# A minibinder for bacterial gamma-glutamylcyclotransferase

The target is a bacterial gamma-glutamylcyclotransferase.

Target sequence: MDYIYYFAYGSNLNLKQMKIRCPEFKLIKAITLDGYRLIFRSVADIEKDSNSKVEGVIFMISNQDERNLDKHEGVPNIYRKEYFNCIIDNNEESVLYYKMNSAGIGKPTNKYYNAIQEGYLQNNLNISILKDALKYSISNKKEPIFFSAKWRD

Starting binder sequence: MDLKEEVEAHIEYIAELYRRKREEGEDTTSLLEAVIELAIGFAGDAPDIDVAEYKRRLREALERGDAEAFLSTLRELYSKAFKVDLSEQ

Backbone model:
């Protein structure tokens, strides 16, 4: 059975939700992804920004987990699959992440933000990055966004 | 929540945003142009969808100020792009 590496930076940082979505996952490590900014388009996205960084977690997930996650992320319509290289156990590995196909900027719901914040705490990530992303997204609001009903307050 | 419910909620969000801007006397043209770009982005490179034709239909509805035709065309495009059966609601 083949596995892939997957970088989570949003709600899948919340291990309870991750277990539901990818029941075969294995937590590998927390990393910092330099040259990217965390941003909210209602839901989380990342984009290139040379002066910023994003923290998240690399998981190992099965092919079945990946198929389930693709459906949950609305691939290829809402999110598309992108990859970066990362050293894992002294080997260069390809790591999947999901990138939004929209450019809108907007505040997440409290329910969604709290789920991510819980994930940050569970994985000992730097909460300042999350709070800065919230501030940036409020200050730079740009309609329309993708509205996610499952995270409605 | 399944994909159909997410897509329906998103379309409702667009309709409400349009309605709010119109009621407040704001220009809706820029909003609907951005909605076209968002919808085309979600449709992507789907081989079974004539995305260019949908873009043309959306732009024509926008240019003649026909919000009902715009939203109906948007629903049709999203139904095909996300492979869900969106109701008339």
């Amino acid at each position: 059975m083949d596995y892939i590496y997957y970088f989570a930076y949003g709600s899948n940082l919340n291990l309870k939700q991750m277990k539901i979505r990818c029941p075969e996952f294995k937590l590998i490590k927390a990393i910092t992804l330099d040259g990217y900014r965390l941003i909210f388009r209602s839901v989380a996205d990342i984009e290139k920004d040379s002066n910023s960084k994003v923290e998240g977690v690399i998981f190992m997930i099965s092919n079945q987990d990946e198929r389930n996650l693709d459906k949950h992320e609305g691939v290829p319509n809402i999110y598309r699959k992108e990859y970066f290289n990362c050293i894992i156990d002294n080997n260069e590995e390809s790591v999947l992440y999901y990138k939004m196909n929209s450019a809108g900027i907007g505040k997440p719901t409290n329910k969604y933000y709290n789920a991510i914040q819980e994930g940050y705490l569970q994985n000992n990530l730097n909460i300042s990055i999350l709070k800065d992303a919230l501030k940036y997204s409020i200050s730079n609001k740009k309609e329309p966004i993708f509205f996610s009903a499952k995270w409605r307050d | 929540m399944d994909l159909k419910e997410e897509v329906e909620a998103h379309i409702e969000y667009i309709a409400e945003l349009y309605r709010r801007k119109r009621e407040e006397g704001e220009d809706t043209t820029s909003l609907l142009e951005a909605v076209i770009e968002l919808a085309i982005g979600f449709a992507g490179d789907a081989p079974d969808i004539d995305v260019a034709e949908y873009k043309r239909r959306l732009r024509e509805a926008l240019e003649r100020g026909d919000a009902e035709a715009f939203l109906s065309t948007l629903r049709e495009l999203y139904s095909k792009a996300f492979k869900v059966d969106l109701s008339e609601q």

Every structure and outcome here is computed rather than measured, so each verdict on binding is a prediction from a modeled interface.

## Helix 2 beside target N101

Step 1 makes the change G41S in the binder's helix 2, and it outperforms the starting design in silico by a wide margin. G41 grazes target N77 and N101, while S41 grazes only N101, so the contacts do not explain the gain. Serine may steady the helix by replacing a flexible glycine with a small polar residue. This design becomes the running best.

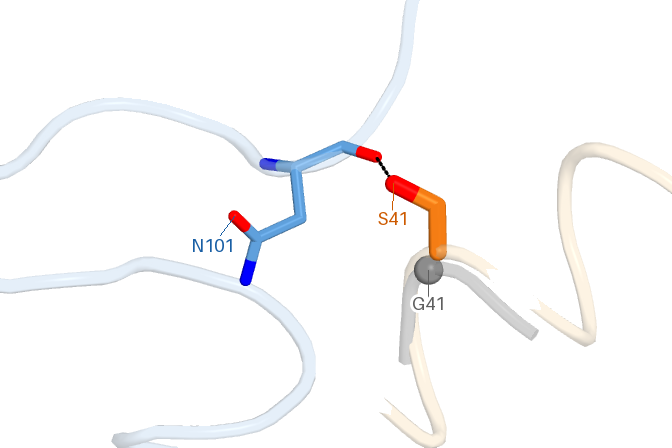
G41S beside target N101, with the old side chain in gray, the new one in orange and the target in blue. Dashes in these pictures mark polar contacts in a single prediction; only those that persist from model to model count as bonds in the text.

## Helix 1 along target E143 to K150

Step 2, E6N in helix 1, is predicted to be strongly deleterious. The binder's E6 lies against target S148 and K150 and hydrogen-bonds to the backbone of A149 and K150. Asparagine only skims target F147, A149 and K150. Shorter and uncharged, it probably cannot reach and hold the backbone as glutamate does. E6 stays.

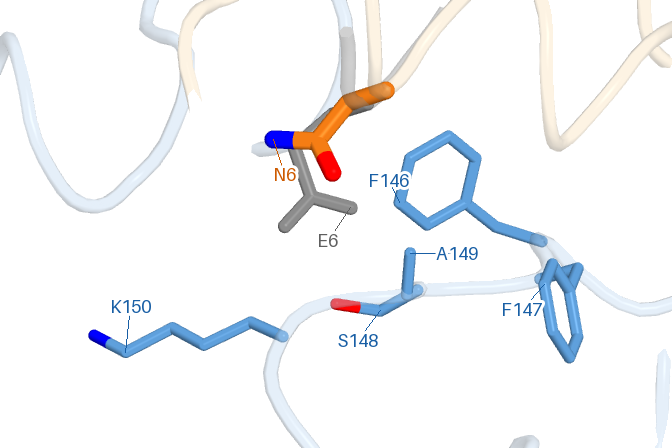
E6N and the target stretch from F146 to K150.

In step 3, L17K, farther along helix 1, falls far short of the running best in silico. Leucine rests against target E143, and with lysine the binder can no longer be placed reliably. A positive charge near a glutamate looks attractive on paper, but leucine's nonpolar bulk may matter more here. L17 is kept.

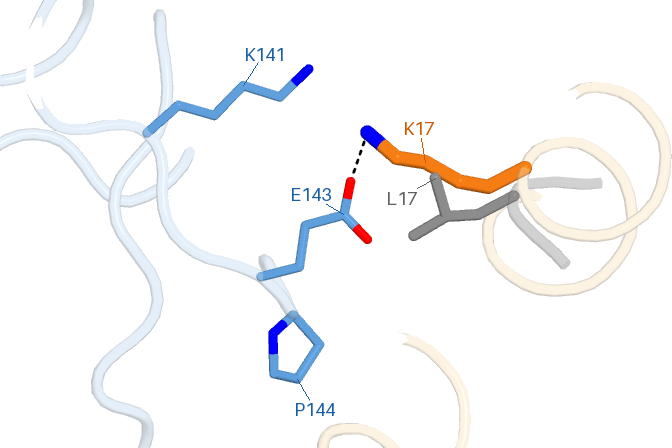
L17K near target K141, E143 and P144.

## Around target P144, F146 and F147

Step 4 tries F42Y in helix 2, which underperforms badly in silico. The binder's F42 nestles among target N77, I78, N101, S102 and F146, and its backbone hydrogen-bonds to N77. The tyrosine variant yields no dependable model of the complex. Since the only addition is a hydroxyl, this meeting point of target loops may lack either room or a partner for it. The change is dropped.

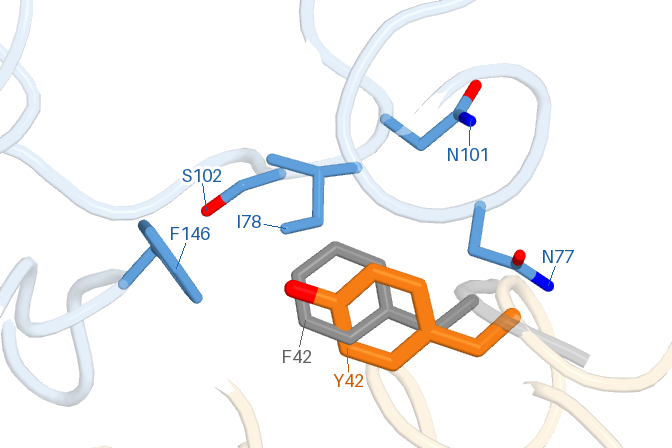
F42Y, laid onto the earlier design's pose, among target N77, I78, N101, S102 and F146.

Step 5 combines H10Y in helix 1 with L31E and A34E in helix 2, a set predicted to be highly deleterious. In the running best, H10 leans on target F146 and hydrogen-bonds to the backbone of F147, while A34 sits against target P144 and L31 just reaches it. The variant's placement is uncertain. Tyrosine could lose the backbone bond, and the glutamates put charge near a nonpolar proline and the acidic target E143. No single change can be blamed, and none is kept.

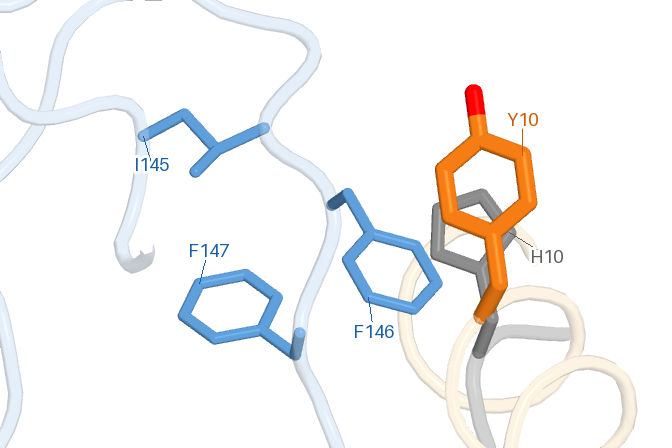
H10Y with target I145, F146 and F147.

With A9L in helix 1, step 6 greatly underperforms the running best in silico. Both side chains contact target F147, but the binder's E6 loses its hydrogen bonds to the backbone of target A149 and K150, gaining a salt bridge to K150 instead. The larger leucine may shift the helix against the loop, with the salt bridge a poor substitute for what is lost. Alanine remains.

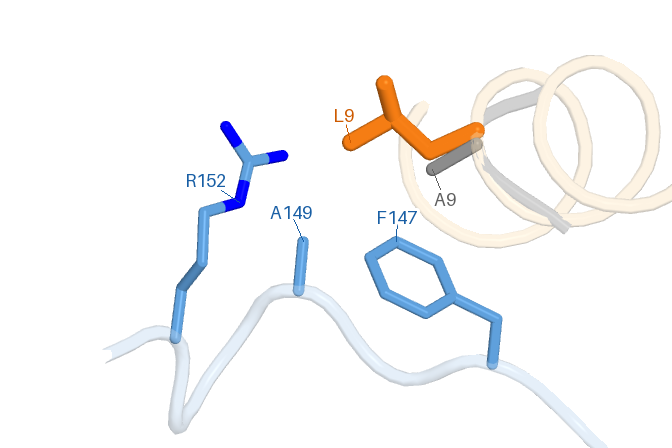
A9L beside target F147, A149 and R152.

## Facing target N77, N101 and S102

Step 7 introduces S41M in helix 2 and is predicted to be very deleterious. Methionine makes fuller contact with target N101 than serine does, a reminder that more contact need not help. A long, greasy side chain may suit this polar spot poorly, though the contacts alone do not account for the loss. The running best keeps S41.

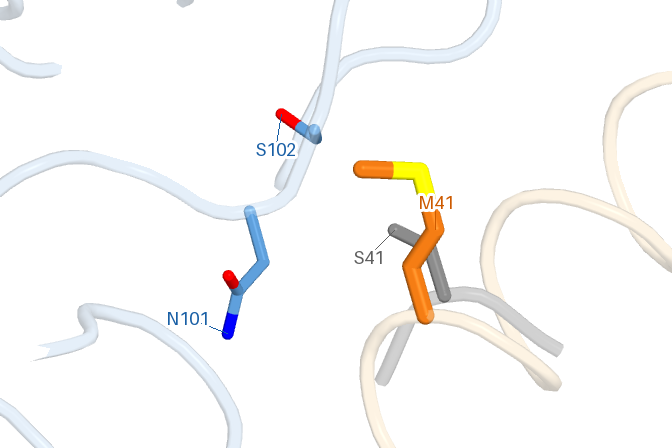
S41M next to target N101 and S102.

Step 8 pairs L38Q in helix 2 with D45V in the following loop, and together they are predicted to be beneficial. L38 simply lies against target S102 and P144. Glutamine keeps the P144 contact and hydrogen-bonds to target S102 and the backbone of I145, its amide linking separate loops. D45 has no lasting contact, whereas valine settles against target P76 and N77. Elsewhere, the binder's E6 gains a hydrogen bond to target S148, and its Y13 gains contact with target P144. Either change could be responsible, and both enter the running best.

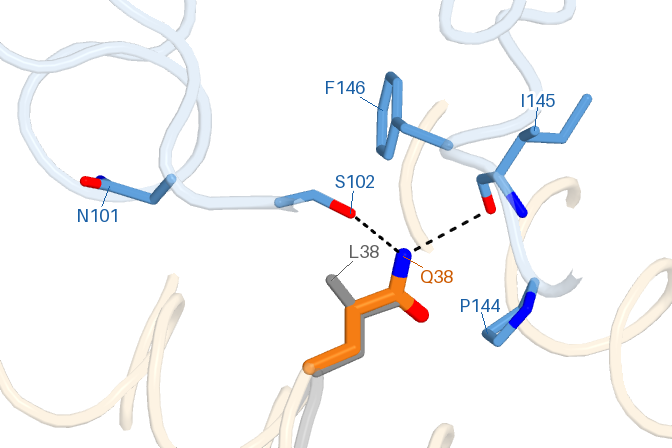
L38Q among target N101, S102, P144, I145 and F146.

Step 9 makes A34G in helix 2 along with A81Y and F82W in helix 4, and the result underperforms severely in silico. Beforehand, A34 brushes target E143 and P144, the backbone of A81 hydrogen-bonds to target N77, and F82 rests on target N77 and I78. Afterward, the model finds no trustworthy arrangement. The bigger rings may crowd the target loop, or glycine may loosen helix 2, but these effects cannot be separated. All are discarded.

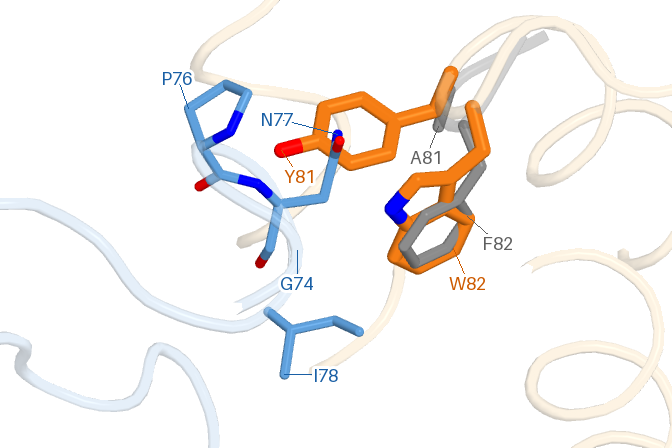
F82W and A81Y, laid onto the earlier design's pose, with target G74, P76, N77 and I78.

## Helix 1 against target I145 to F147

Step 10, A9G in helix 1, is predicted to be neutral. Removing the methyl group leaves only a faint contact with target F147, and the binder's R20 loses its salt bridge to target E143. Neither interaction seems decisive, and comparison with A9L suggests that this position tolerates shrinking better than growing. The running best retains A9.

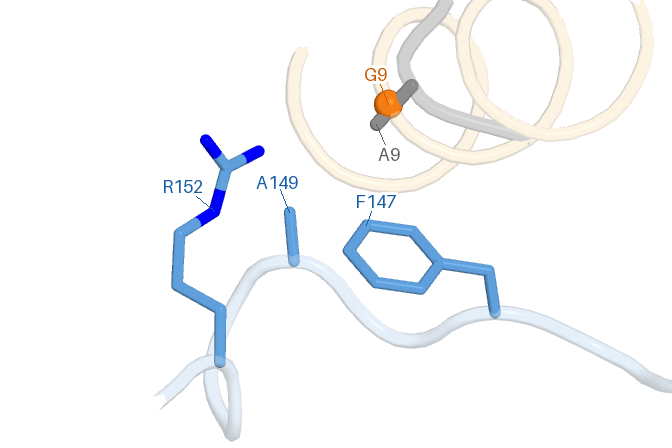
A9G near target F147, A149 and R152.

In step 11, the neighboring change H10Q outperforms the running best in silico. Like histidine, glutamine lies against target F146 and hydrogen-bonds to the backbone of F147, but it also bonds to the backbone of I145. Its flexible amide offers both a donor and an acceptor, which plausibly matches this exposed backbone well. The gain comes even though the binder's I14 loses contact with target P144. Q10 is carried forward.

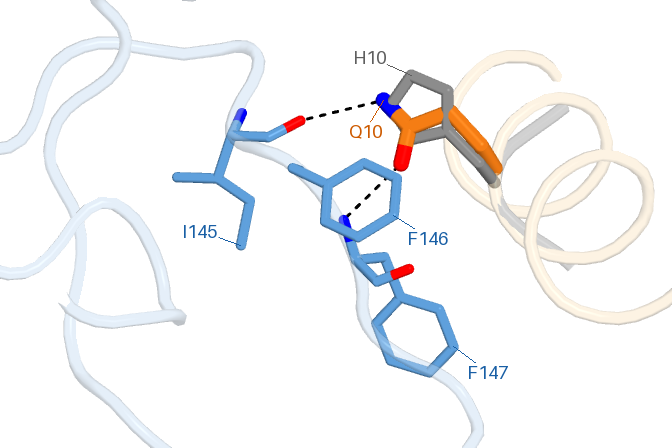
H10Q alongside target I145, F146 and F147.

Step 12 applies A9G again, now beside Q10, and performs about as well as the running best in silico. Alanine's contact with target F147 gives way to a hydrogen bond from the glycine backbone to target R152. The exchange may roughly balance out, and A9 stays.

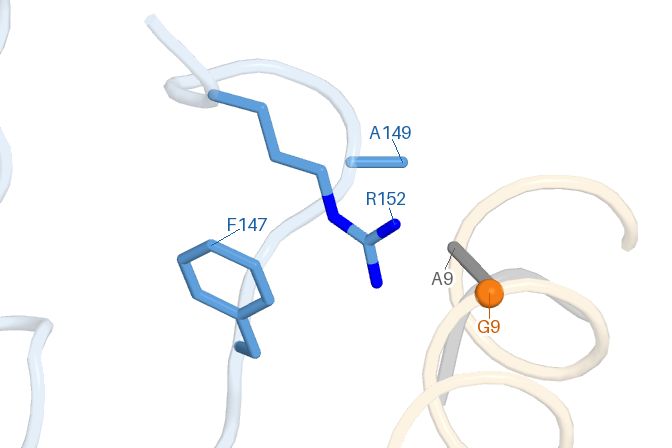
A9G with target F147, A149 and R152.

## Helix 2 and the loop that follows

Step 13 brings A34S and S41N in helix 2 together with A46T in the loop, and the combination is predicted to be beneficial. S34, like alanine, only skims target E143 and P144. N41 sits against target N101, where serine made glancing contact with N77 and N101. T46 hydrogen-bonds to target N77 from a position that had no steady partner. Compact polar side chains seem to suit these target asparagines, which would also fit the methionine result, but no change is isolated here. All three join the running best.

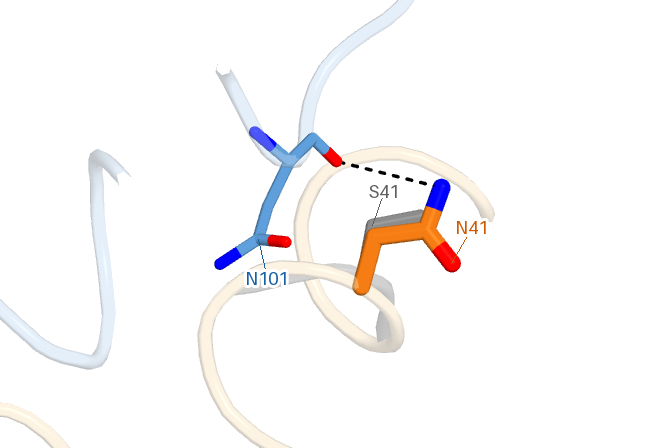
S41N beside target N101.

Step 14, with F42R in helix 2 and V45N in the loop, underperforms heavily in silico. In the running best, F42 fits among target I78, N101, S102 and F146 with its backbone bonded to N77, and V45 covers target P76 and N77. The variant cannot be positioned with confidence. Swapping nonpolar side chains for charged or polar ones probably undoes this packing, although each change's share is unknown. Neither is adopted.

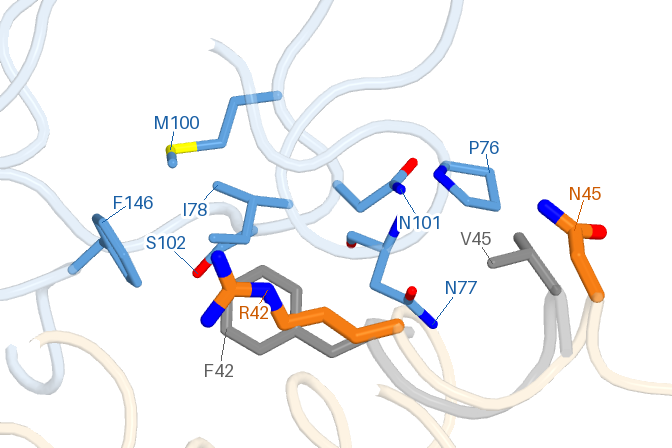
F42R and V45N, laid onto the earlier design's pose, with target P76 to I78, M100 to S102, and F146.

## Helix 1 near target E143 to I145

For step 15, the helix 1 change K21R is predicted to be neutral. K21 has no persistent target contact in the running best, while arginine forms a salt bridge with target E143. Such a bridge may gain little if water competes for both charges. Lysine is retained.

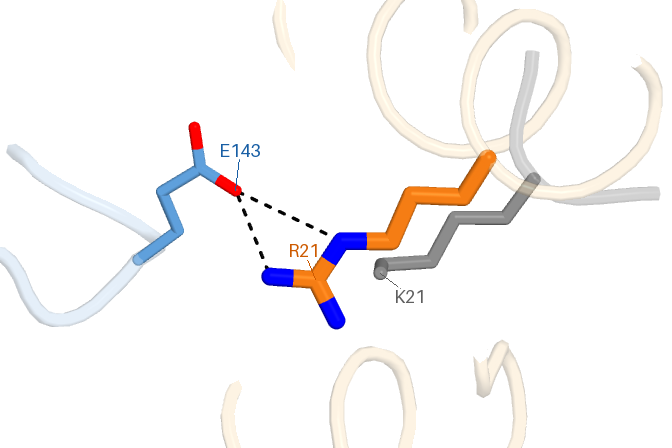
K21R and target E143.

Step 16 makes Q10I and Y13F in helix 1, a pair predicted to be sharply deleterious. Q10 hydrogen-bonds to the backbone of target I145 and F147 and touches F146. Y13 lies along target P144, I145 and F147 and also bonds to the I145 backbone. The variant has no reliable placement. Neither new side chain can hydrogen-bond, so a lost grip on the backbone is a likely cause, though the changes are not tested apart. Both are dropped.

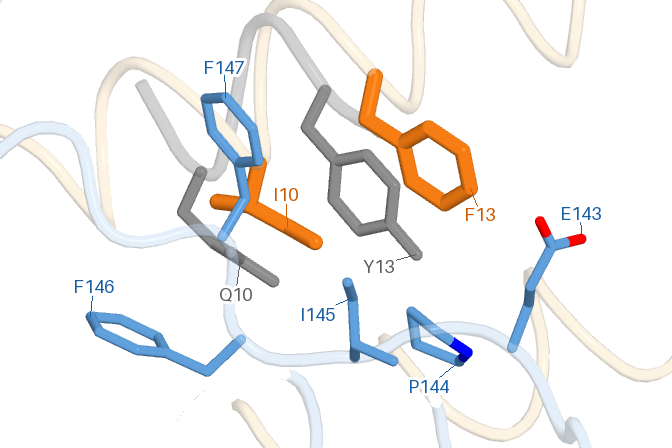
Y13F and Q10I, laid onto the earlier design's pose, along target E143 to F147.

## The whole interface

The overall best is the design from step 13, which far outperforms the start in silico and has a confidently modeled interface. It differs from the start by H10Q, A34S, L38Q, G41N, D45V and A46T.

Final binder sequence: MDLKEEVEAQIEYIAELYRRKREEGEDTTSLLESVIEQAINFAGVTPDIDVAEYKRRLREALERGDAEAFLSTLRELYSKAFKVDLSEQ

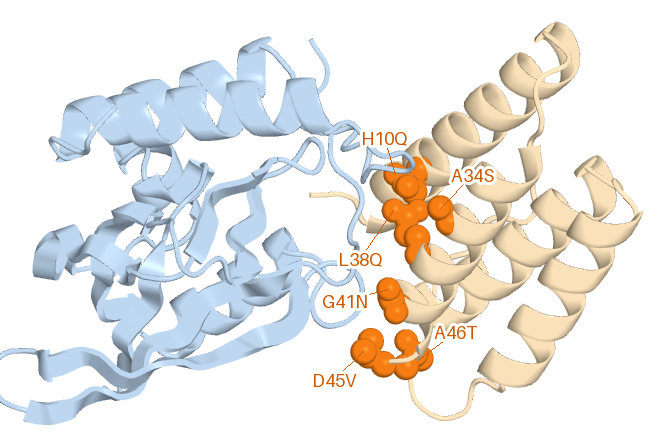
The final complex, with the target in pale blue, the binder in pale orange and side chains that differ from the start as orange spheres.

The predictions favor a binder whose side chains hydrogen-bond to the target backbone between I145 and K150. That means glutamate at binder position 6, glutamine at 10 and, on evidence from combined changes, tyrosine at 13 and glutamine at 38. They also favor nonpolar packing from phenylalanine at 42 and leucine at 17. Around target N77, the best design uses V45, T46, A81 and F82, whose separate contributions are untested. Binder position 41 does best with a compact polar residue, and position 9 with a small one.

The predictions argue against asparagine at 6, leucine at 9, lysine at 17, methionine at 41 and even an added hydroxyl at 42. With less certainty about the culprit, they also disfavor tyrosine or isoleucine at 10, acids at 31 and 34, larger rings at 81 and 82, and charged or polar replacements at 42 and 45. Salt bridges to target E143 appear to matter little beside backbone hydrogen bonds and side chains of the right size.